# DUF5335 family protein (Alteromonadaceae): minibinder mutation notes

Target, a DUF5335 family protein (the sequence may be one domain of it): MTTHKIEKKHWQDYFDGLSKQFSGRRIEIEVDSLQIGSQVVAKSILLTGIMFDSKDNSLEIITPDLVHTIKDPDSIYVDVDNGILKHIAIKSDETGGEQIIKFIPPLSLTFIK

Starting binder, a 71-residue minibinder: EEDFDFEFENEEEAKKKVLELWEELREFKERGGSEEIFFYLVFQIYRFAKKYLPSDEARELYKEFMREEFR

Predicted starting complex, target first:
Amino acid sequence: MTTHKIEKKHWQDYFDGLSKQFSGRRIEIEVDSLQIGSQVVAKSILLTGIMFDSKDNSLEIITPDLVHTIKDPDSIYVDVDNGILKHIAIKSDETGGEQIIKFIPPLSLTFIK
Amino acid sequence: EEDFDFEFENEEEAKKKVLELWEELREFKERGGSEEIFFYLVFQIYRFAKKYLPSDEARELYKEFMREEFR
């Protein structure tokens, strides 16, 4: 289990740099909070991409059906084990909790060791 | 790649280019273009739109394109 915090100054470059590897993958989006517990809000959907928009201070999870926007993320963690990305966890004050993007299946990365 | 950096004189010129890119991508898919390349280009066109257009407009154009492609 290898969870890494991505420093905010690297968010845009991190996701832009992995865009080729994210596009067309399947993901699950889970929202966790003390108030609602763990809820799967998107199950096995296609991922168009993930980007951090510095103008809006927002992380966007782009899918064919919707653009899921996480405004003002506080921290972003990635679970990468031997170059295999399992999930991305985003904490945000706007959501009052944590949102988890799980790759289905876990994604083998070529640019992260 | 179709989504290189451009210099535009105004927002309307940028919107016209974004619409052109979406249409070109639609034609690419209709001609049997690779699904892997298709999704990558979808992301790149969206990223381009977000760079030069208001976020709400970029999202609306994206949603319109995807609605047409999958329905």
């Amino acid at each position: 289990m290898t969870t890494h915090k991505i420093e905010k100054k690297h968010w845009q470059d991190y996701f832009d740099g992995l865009s080729k590897q994210f596009s067309g993958r399947r993901i699950e989006i889970e929202v966790d909070s003390l108030q609602i517990g763990s809820q799967v809000v998107a199950k096995s959907i296609l991922l168009t991409g993930i980007m951090f928009d510095s103008k809006d201070n927002s992380l966007e999870i782009i899918t064919p059906d919707l653009v899921h926007t996480i405004k003002d993320p506080d921290s972003i963690y990635v679970d990468v084990d031997n170059g295999i990305l399992k999930h991305i966890a985003i904490k945000s004050d706007e959501t009052g909790g944590e949102q988890i993007i799980k790759f289905i299946p876990p994604l083998s990365l070529t640019f992260i060791k | 790649e179709e989504d290189f950096d451009f210099e535009f004189e105004n927002e309307e010129e940028a919107k016209k280019k974004v619409l052109e890119l979406w249409e070109e991508l639609r034609e690419f898919k209709e001609r049997g273009g690779s699904e892997e390349i298709f999704f990558y280009l979808v992301f790149q066109i969206y990223r381009f739109a977000k760079k030069y257009l208001p976020s709400d407009e970029a999202r609306e154009l994206y949603k319109e394109f995807m609605r047409e492609e999958f329905r």

## The site

The binder lay across a mixed surface of the target. Its greasy part was formed by the target's Leu46, Leu47, Met51, Ile62, Leu66 and Val67. Around these sat small or polar residues (Ser19, Ser23, Gly24, Thr48) and a group of acids (Asp16, Asp53, Asp56, Glu60).

Most of the starting contacts came from the binder's helix 2. Phe43 sat at the center against the target's Ser19, Thr48, Gly49, Ile50, Met51 and Ile62. Lys50 formed salt bridges with the target's Asp53, Asp56 and Glu60. From helix 3, Tyr62 bonded to the target's Thr48 and to the backbone of its Thr63.

All structures and binding outcomes on this page came from a structure prediction model; none was measured in the lab. Each mutant is compared with the working design, meaning the best design up to that point.

## E1R + Y40Q

Annotation for E1R + Y40Q: predicted affinity-neutral. The working design stayed as it was. Position 1, in a loop at the start of the binder, had no steady contact with the target as either Glu or Arg. Tyr40, on helix 2, had rested on the target's Ser19 and Lys20, while Gln40 only grazed Lys20. The lost tyrosine contact was probably peripheral, since giving it up cost nothing visible in the prediction.

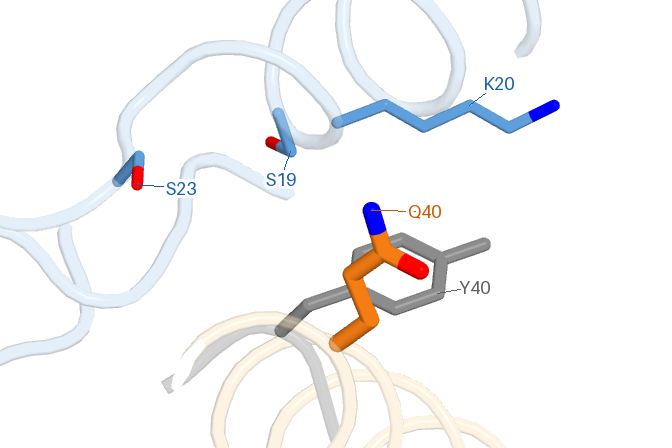
Y40Q close-up, with the old side chain in gray, the new one in orange and the target's Ser19, Lys20 and Ser23 in blue. Each close-up shows one of several predicted models, with close polar atoms joined by dashes; the text goes by what most predictions agree on, which may be fewer bonds.

## F43T + K50Y

The predicted effect of F43T + K50Y on binding was strongly detrimental, and the working design was kept. Both positions are on helix 2. Phe43 had filled the greasy center of the site, and Lys50 had paired with the target's Asp53, Asp56 and Glu60. With Thr43 and Tyr50, the model no longer settled on a reliable placement, so no new contacts can be read. A likely reason is the joint loss of a large aromatic side chain and a positive charge; the pair doesn't show which mattered more.

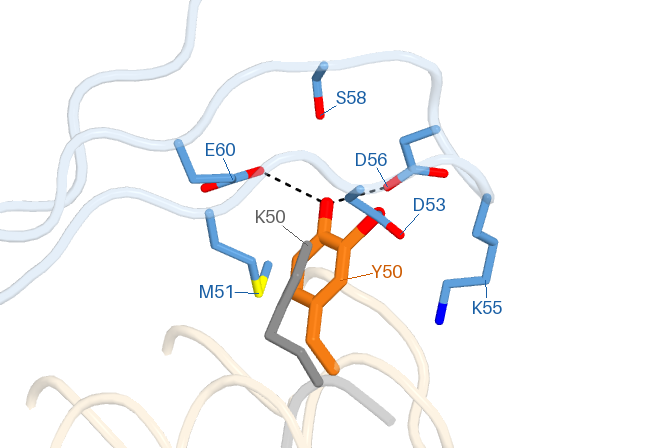
K50Y close-up, with the target's Met51, Asp53, Lys55, Asp56, Ser58 and Glu60.

## F43K + K50Q

Of the two, the working design and the F43K + K50Q mutant, the better predicted binder was the working design, which therefore remained in place. Lys43 put a charge where Phe43 had met the target's Met51 and Ile62, and Gln50 removed the charge that had faced the target's acids. Again the model gave no dependable pose. Both changes plausibly mismatched their surroundings, but they were made together and can't be separated.

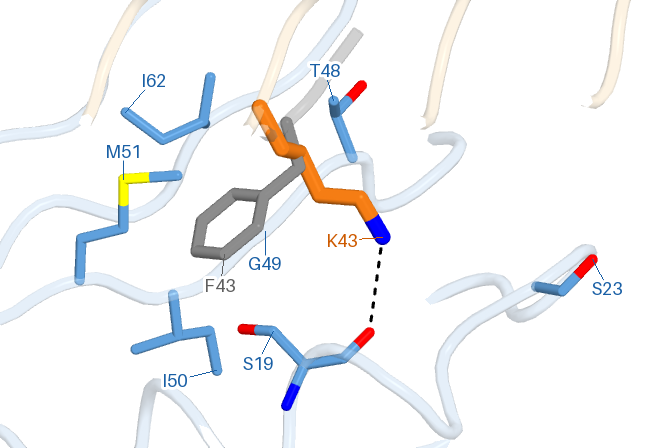
F43K close-up, with the target's Ser19, Ser23, Thr48, Gly49, Ile50, Met51 and Ile62.

## E35Q + F39L

Logged outcome for E35Q + F39L: binder predicted to be tighter than the working design. The mutant became the new working design. Both residues are on helix 2. Glu35 had no steady contact, and Gln35 lightly touched the target's Leu46. Phe39 had rested on the target's Ser23 and Gly24; Leu39 made lighter but wider contact, reaching Leu46, Leu47 and Thr48 as well. Leucine's fit beside those leucines may have helped, as may the removal of a charge at 35. Neither mutation was tested alone.

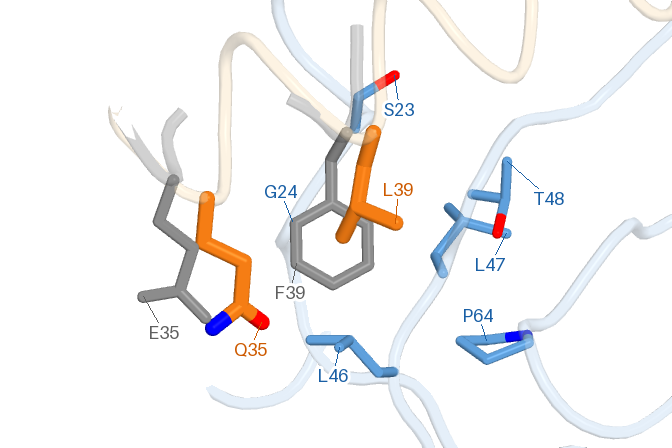
E35Q and F39L close-up, with the target's Ser23, Gly24, Leu46, Leu47, Thr48 and Pro64.

## L39F + F43E

Annotation for L39F + F43E: predicted to be strongly affinity-reducing. The working design was retained. L39F restored the starting residue at 39, while F43E placed a negative charge in the greasy center. No trustworthy pose came out for either side chain. Since Phe39 had been part of a design with a well-defined interface, the buried charge at 43 is the likelier source of the predicted loss, though this mutant didn't isolate it.

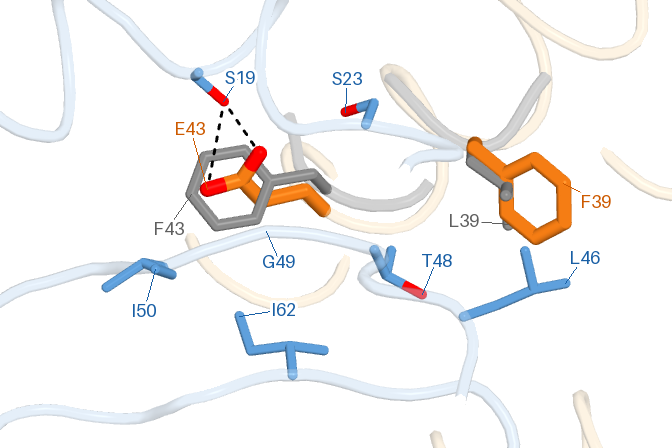
L39F and F43E close-up, with the target's Ser19, Ser23, Leu46, Thr48, Gly49, Ile50 and Ile62.

## Q44E + K50R

The predicted effect of Q44E + K50R on binding was neutral, so nothing was carried forward. Gln44, on helix 2, had only brushed the target's Ser19, and Glu44 had no steady contact. Arg50 repeated everything Lys50 had done: contact with the target's Met51 and Asp53, salt bridges to Asp53, Asp56 and Glu60, and a hydrogen bond from its own backbone to Lys55. Keeping the positive charge probably explains why this swap was tolerated.

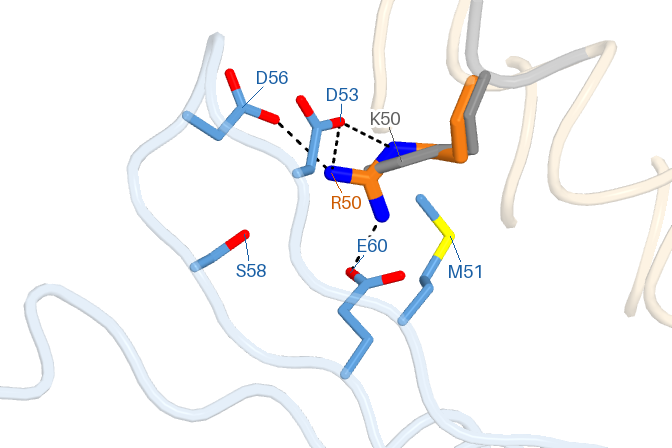
K50R close-up, with the target's Met51, Asp53, Asp56, Ser58 and Glu60.

## E36S + K51R

Of the two, the working design and the E36S + K51R mutant, the better predicted binder was the mutant, and it became the working design. On helix 2, Ser36 touched the target's Ser23 and Gly24 as lightly as Glu36 had, and Arg51 met Lys55 as lightly as Lys51 had. The differences lay elsewhere. Gln44 now bonded to the target's Ser19, Ser55 to Asp53, and Tyr62 rested on Thr48, while Val42 lost its firm contact with Thr48 and Arg47 its contact with Met51. The direct contacts don't explain the predicted gain, and the credit can't be divided between the two mutations.

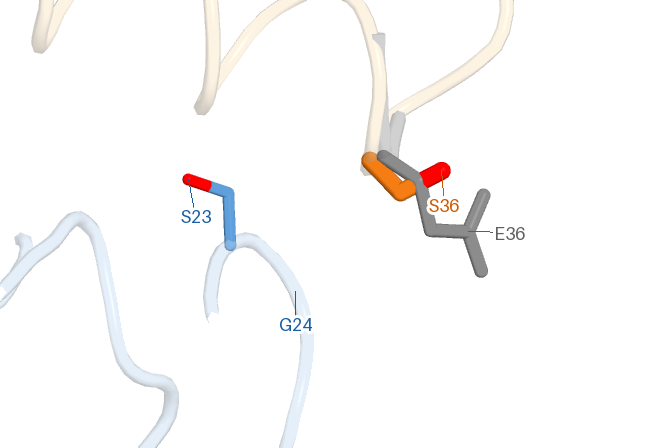
E36S close-up, with the target's Ser23 and Gly24.

## E1N + Y52N

Logged outcome for E1N + Y52N: binder predicted to be on par with the working design, which was left unchanged. Position 1, in the loop, and position 52, at the far end of helix 2, had no steady target contact before or after. Some neighbors shifted: Arg51 formed a salt bridge with the target's Asp16, while the bonds from Gln44 to Ser19 and from Ser55 to Asp53 disappeared. A neutral prediction fits two side chains that face away from the target.

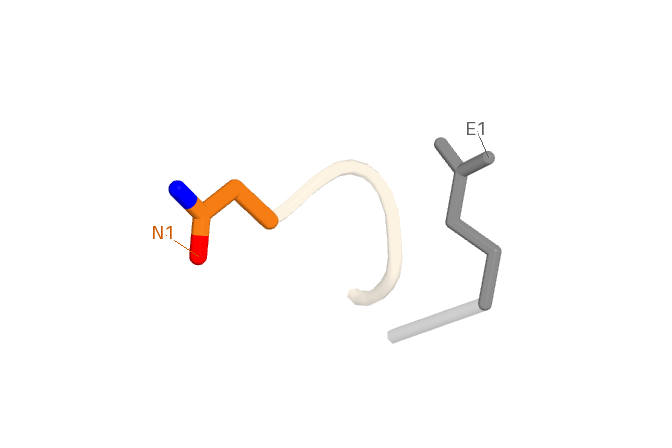
E1N close-up, with the old binder laid onto the new pose and no target residue near enough to be drawn.

## L39A + K50R + R51K

Annotation for L39A + K50R + R51K: predicted to be strongly affinity-reducing. The working design stood. Arg50 kept all of Lys50's contacts, and Lys51 still only skimmed the target's Lys55. The clear change was at 39, where Leu39 had sat firmly on the target's Leu46 and Ala39 just touched Ser23 and Thr48. Alanine was probably too small to cover that greasy patch, which makes L39A the main suspect, although the three mutations came together.

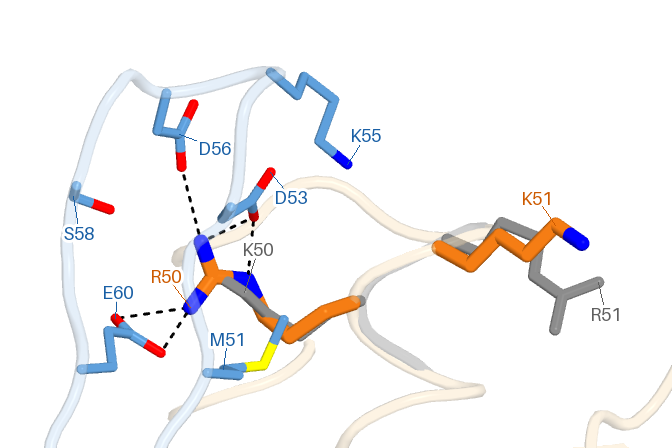
K50R and R51K close-up, with the target's Met51, Asp53, Lys55, Asp56, Ser58 and Glu60.

## L39I + V42M

The predicted effect of L39I + V42M on binding was detrimental, and the mutant was dropped. Ile39 moved its contact from the target's Leu46 to Ser23 and Gly24. Met42, on helix 2, pressed on Thr48, which Val42 had only brushed. The extra contact at 42 came with no predicted benefit. Losing the greasy partner Leu46 is a possible reason, but the larger side chain at 42 may have contributed.

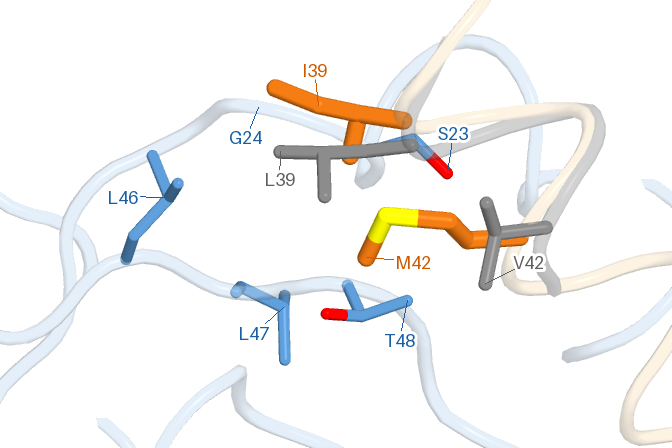
L39I and V42M close-up, with the target's Ser23, Gly24, Leu46, Leu47 and Thr48.

## F43V + L53H + Y62K

Of the two, the working design and the F43V + L53H + Y62K mutant, the better predicted binder was, by a wide margin, the working design, which was kept. Phe43 had covered the greasy center. Leu53, in the loop between helices 2 and 3, had lightly touched the target's Lys55. Tyr62, on helix 3, had bonded to Thr48 and to the backbone of Thr63 while resting on Ile62 and Val67. No confident placement was found for the replacements. Two aromatic side chains were lost at once, a plausible cause, but their shares can't be told apart.

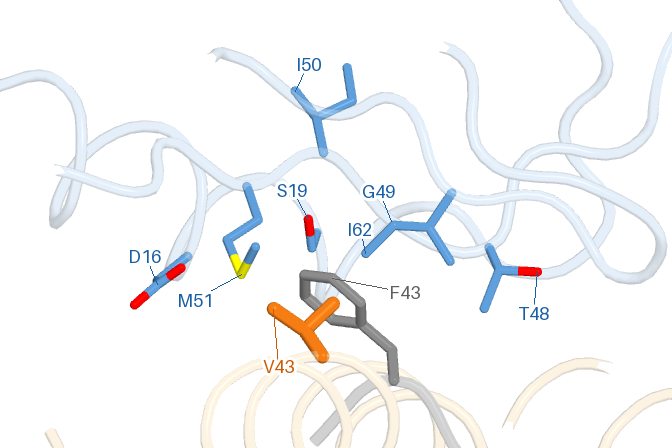
F43V close-up, with the target's Asp16, Ser19, Thr48, Gly49, Ile50, Met51 and Ile62.

## Q35A + F43M + R59H

Logged outcome for Q35A + F43M + R59H: binder predicted to be much looser than the working design, which remained the reference. This pose was readable. Met43 stayed on the target's Gly49, Met51 and Ile62 but lost Ser19, Thr48 and Ile50. His59, on helix 3, kept Arg59's contact with Val67 but not its salt bridge to Glu60, and Ala35 lost a light touch on Leu46. Methionine is greasy but not aromatic, and it probably filled the center less completely; the other two mutations may also have counted.

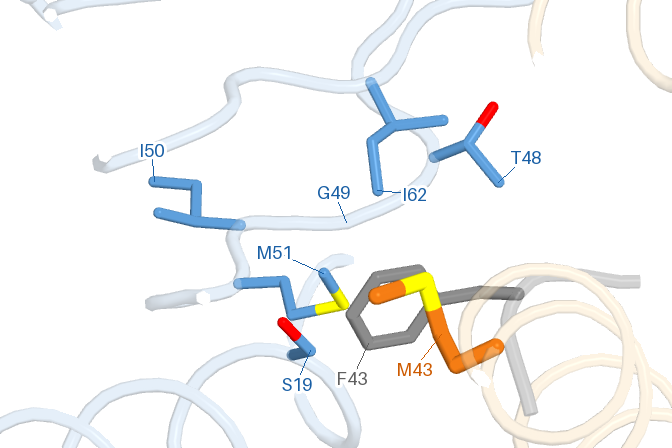
F43M close-up, with the target's Ser19, Thr48, Gly49, Ile50, Met51 and Ile62.

## L39Q + V42T + L53T

Annotation for L39Q + V42T + L53T: predicted to be strongly affinity-reducing. The working design was unchanged. Gln39 gained hydrogen bonds to the target's Ser23 and to the backbone of Gly24, but lost Leu39's contact with Leu46. Thr42 rested on Thr48 more firmly than Val42 had, and Thr53 touched Lys55 as lightly as Leu53 had. The new hydrogen bonds evidently didn't rescue the prediction, perhaps because a polar side chain suited the leucine patch poorly.

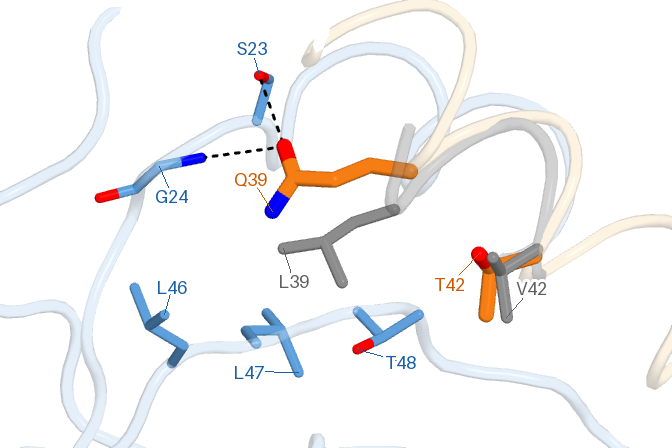
L39Q and V42T close-up, with the target's Ser23, Gly24, Leu46, Leu47 and Thr48.

## V42A + I45T + K63L

The predicted effect of V42A + I45T + K63L on binding was favorable, and the mutant became the working design. Ala42 brushed the target's Thr48 much as Val42 had, and position 45, on helix 2, had no steady contact either way. On helix 3, Lys63 had touched nothing steadily, while Leu63 rested on Leu66. That new greasy contact is the most visible candidate for the gain, but the three mutations weren't separated. The improvement was predicted even though Gln44, Ser55 and Arg59 lost their polar links to Ser19, Asp53 and Glu60.

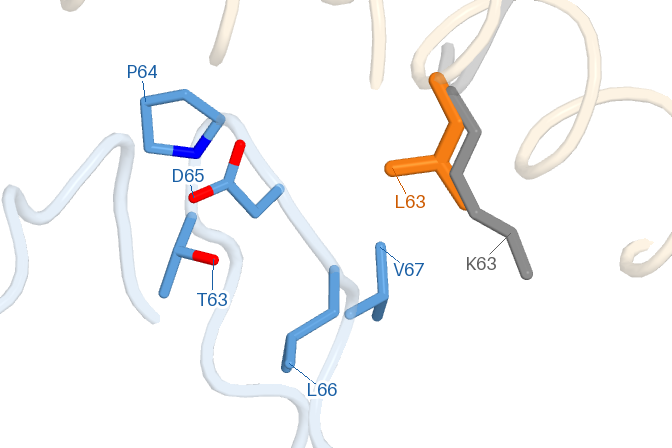
K63L close-up, with the target's Thr63, Pro64, Asp65, Leu66 and Val67.

## L25A + R31S

Of the two, the working design and the L25A + R31S mutant, the better predicted binder was neither, and the working design carried on. Both positions are on helix 1, which lay away from the target, and neither had a steady contact before or after. Smaller side chains there had no interface to disturb, which probably accounts for the neutral prediction.

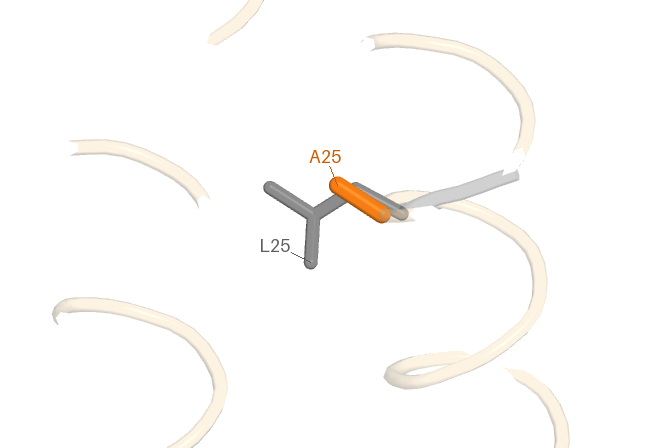
L25A close-up, with no target residue near enough to be drawn.

## S36V + R59K

Logged outcome for S36V + R59K: binder predicted to be on par with the working design, which was not replaced. Val36 touched the target's Ser23 as faintly as Ser36 had. Lys59 rested on Val67 just as Arg59 had. Both are long, positively charged side chains, a likely reason the exchange made no predicted difference.

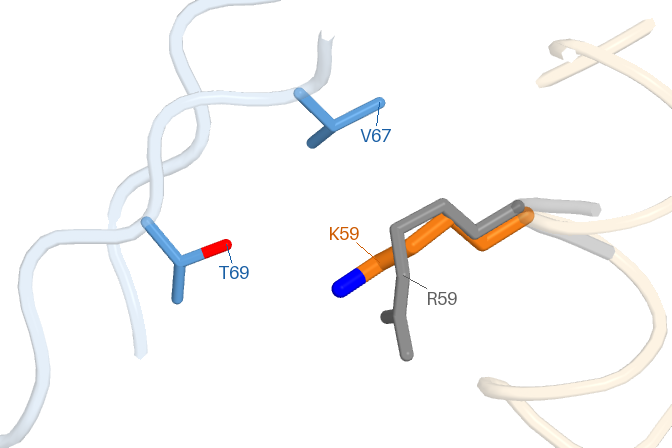
R59K close-up, with the target's Val67 and Thr69.

## R47D + L63F

Annotation for R47D + L63F: predicted affinity-reducing. The working design was kept. Arg47, on helix 2, had formed a salt bridge with the target's Asp16; Asp47 put a second negative charge near it, though it did touch Met51. Phe63 widened Leu63's contact from Leu66 to Asp65 and Val67 as well. Since contact grew at 63, the repulsion expected at 47 is the more likely cause, but the pair was only tested together.

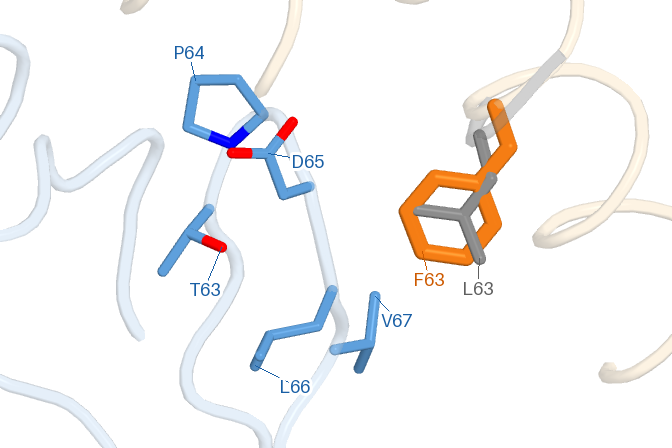
L63F close-up, with the target's Thr63, Pro64, Asp65, Leu66 and Val67.

## L39F + K50R + R71M

The predicted effect of L39F + K50R + R71M on binding was neutral, and the working design was not changed. Phe39 rested firmly on the target's Ser23, Gly24, Leu46, Thr48 and Pro64, most of which Leu39 had touched lightly. Arg50 kept the three salt bridges and gained Met51, but the backbone bond to Lys55 was gone. Met71, in the loop at the binder's end, leaned on Asp65, where Arg71 had touched nothing steadily. The added contacts brought no predicted gain, and the contacts alone don't say why.

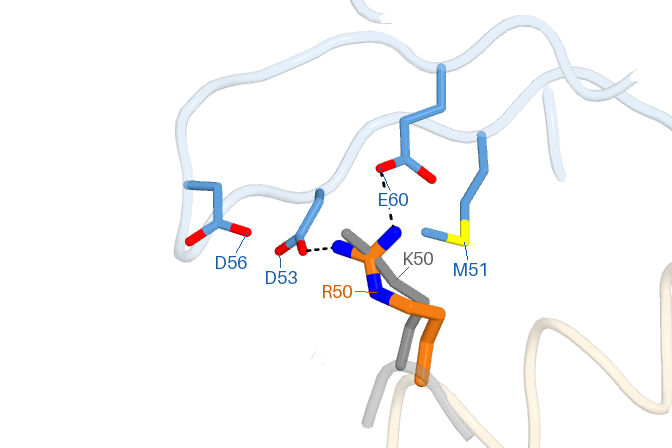
K50R close-up, with the target's Met51, Asp53, Asp56 and Glu60.

## The best design

The best design overall was the working design that came out of V42A + I45T + K63L. It also carried E35Q, F39L, E36S and K51R, and it was predicted to bind far better than the starting binder.

Final binder: EEDFDFEFENEEEAKKKVLELWEELREFKERGGSQSIFLYLAFQTYRFAKRYLPSDEARELYLEFMREEFR

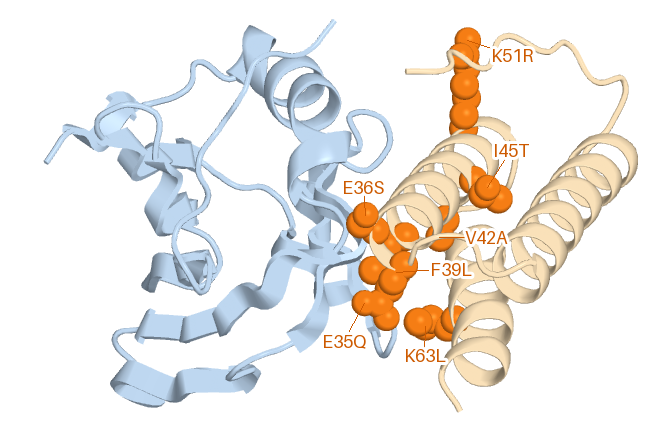
The whole final complex, with the target in pale blue, the binder in pale orange and the side chains that differ from the start as orange spheres.

## What this target wants from a binder

The predictions favor a large aromatic side chain at position 43, over the target's Met51 and Ile62. Thr, Lys, Glu, Val and Met there all appeared in mutants predicted to be worse, always with other mutations alongside. Position 39 favored a greasy side chain of good size facing Leu46: Leu and Phe both served, while Ala, Gln and, less sharply, Ile appeared in losing mutants.

Near the acids, the predictions favor positive charge. Lys and Arg were interchangeable at 50; Tyr and Gln were only tried there together with changes at 43, so their own cost is unknown. Arg47 suited Asp16, and an acid there is best avoided. At 59, Lys did as well as Arg, and the salt bridge to Glu60 came and went without a clear effect.

On helix 3, Tyr62 combined hydrogen bonds with greasy contact and is worth keeping, although its only replacement came with F43V. Leu63, against Leu66, looked promising but unproven on its own. At 42, firmer contact with Thr48 brought no predicted benefit, and small Ala was accepted. Positions that pointed away from the target, such as 1, 25, 31 and 52, tolerated change and offered little to gain.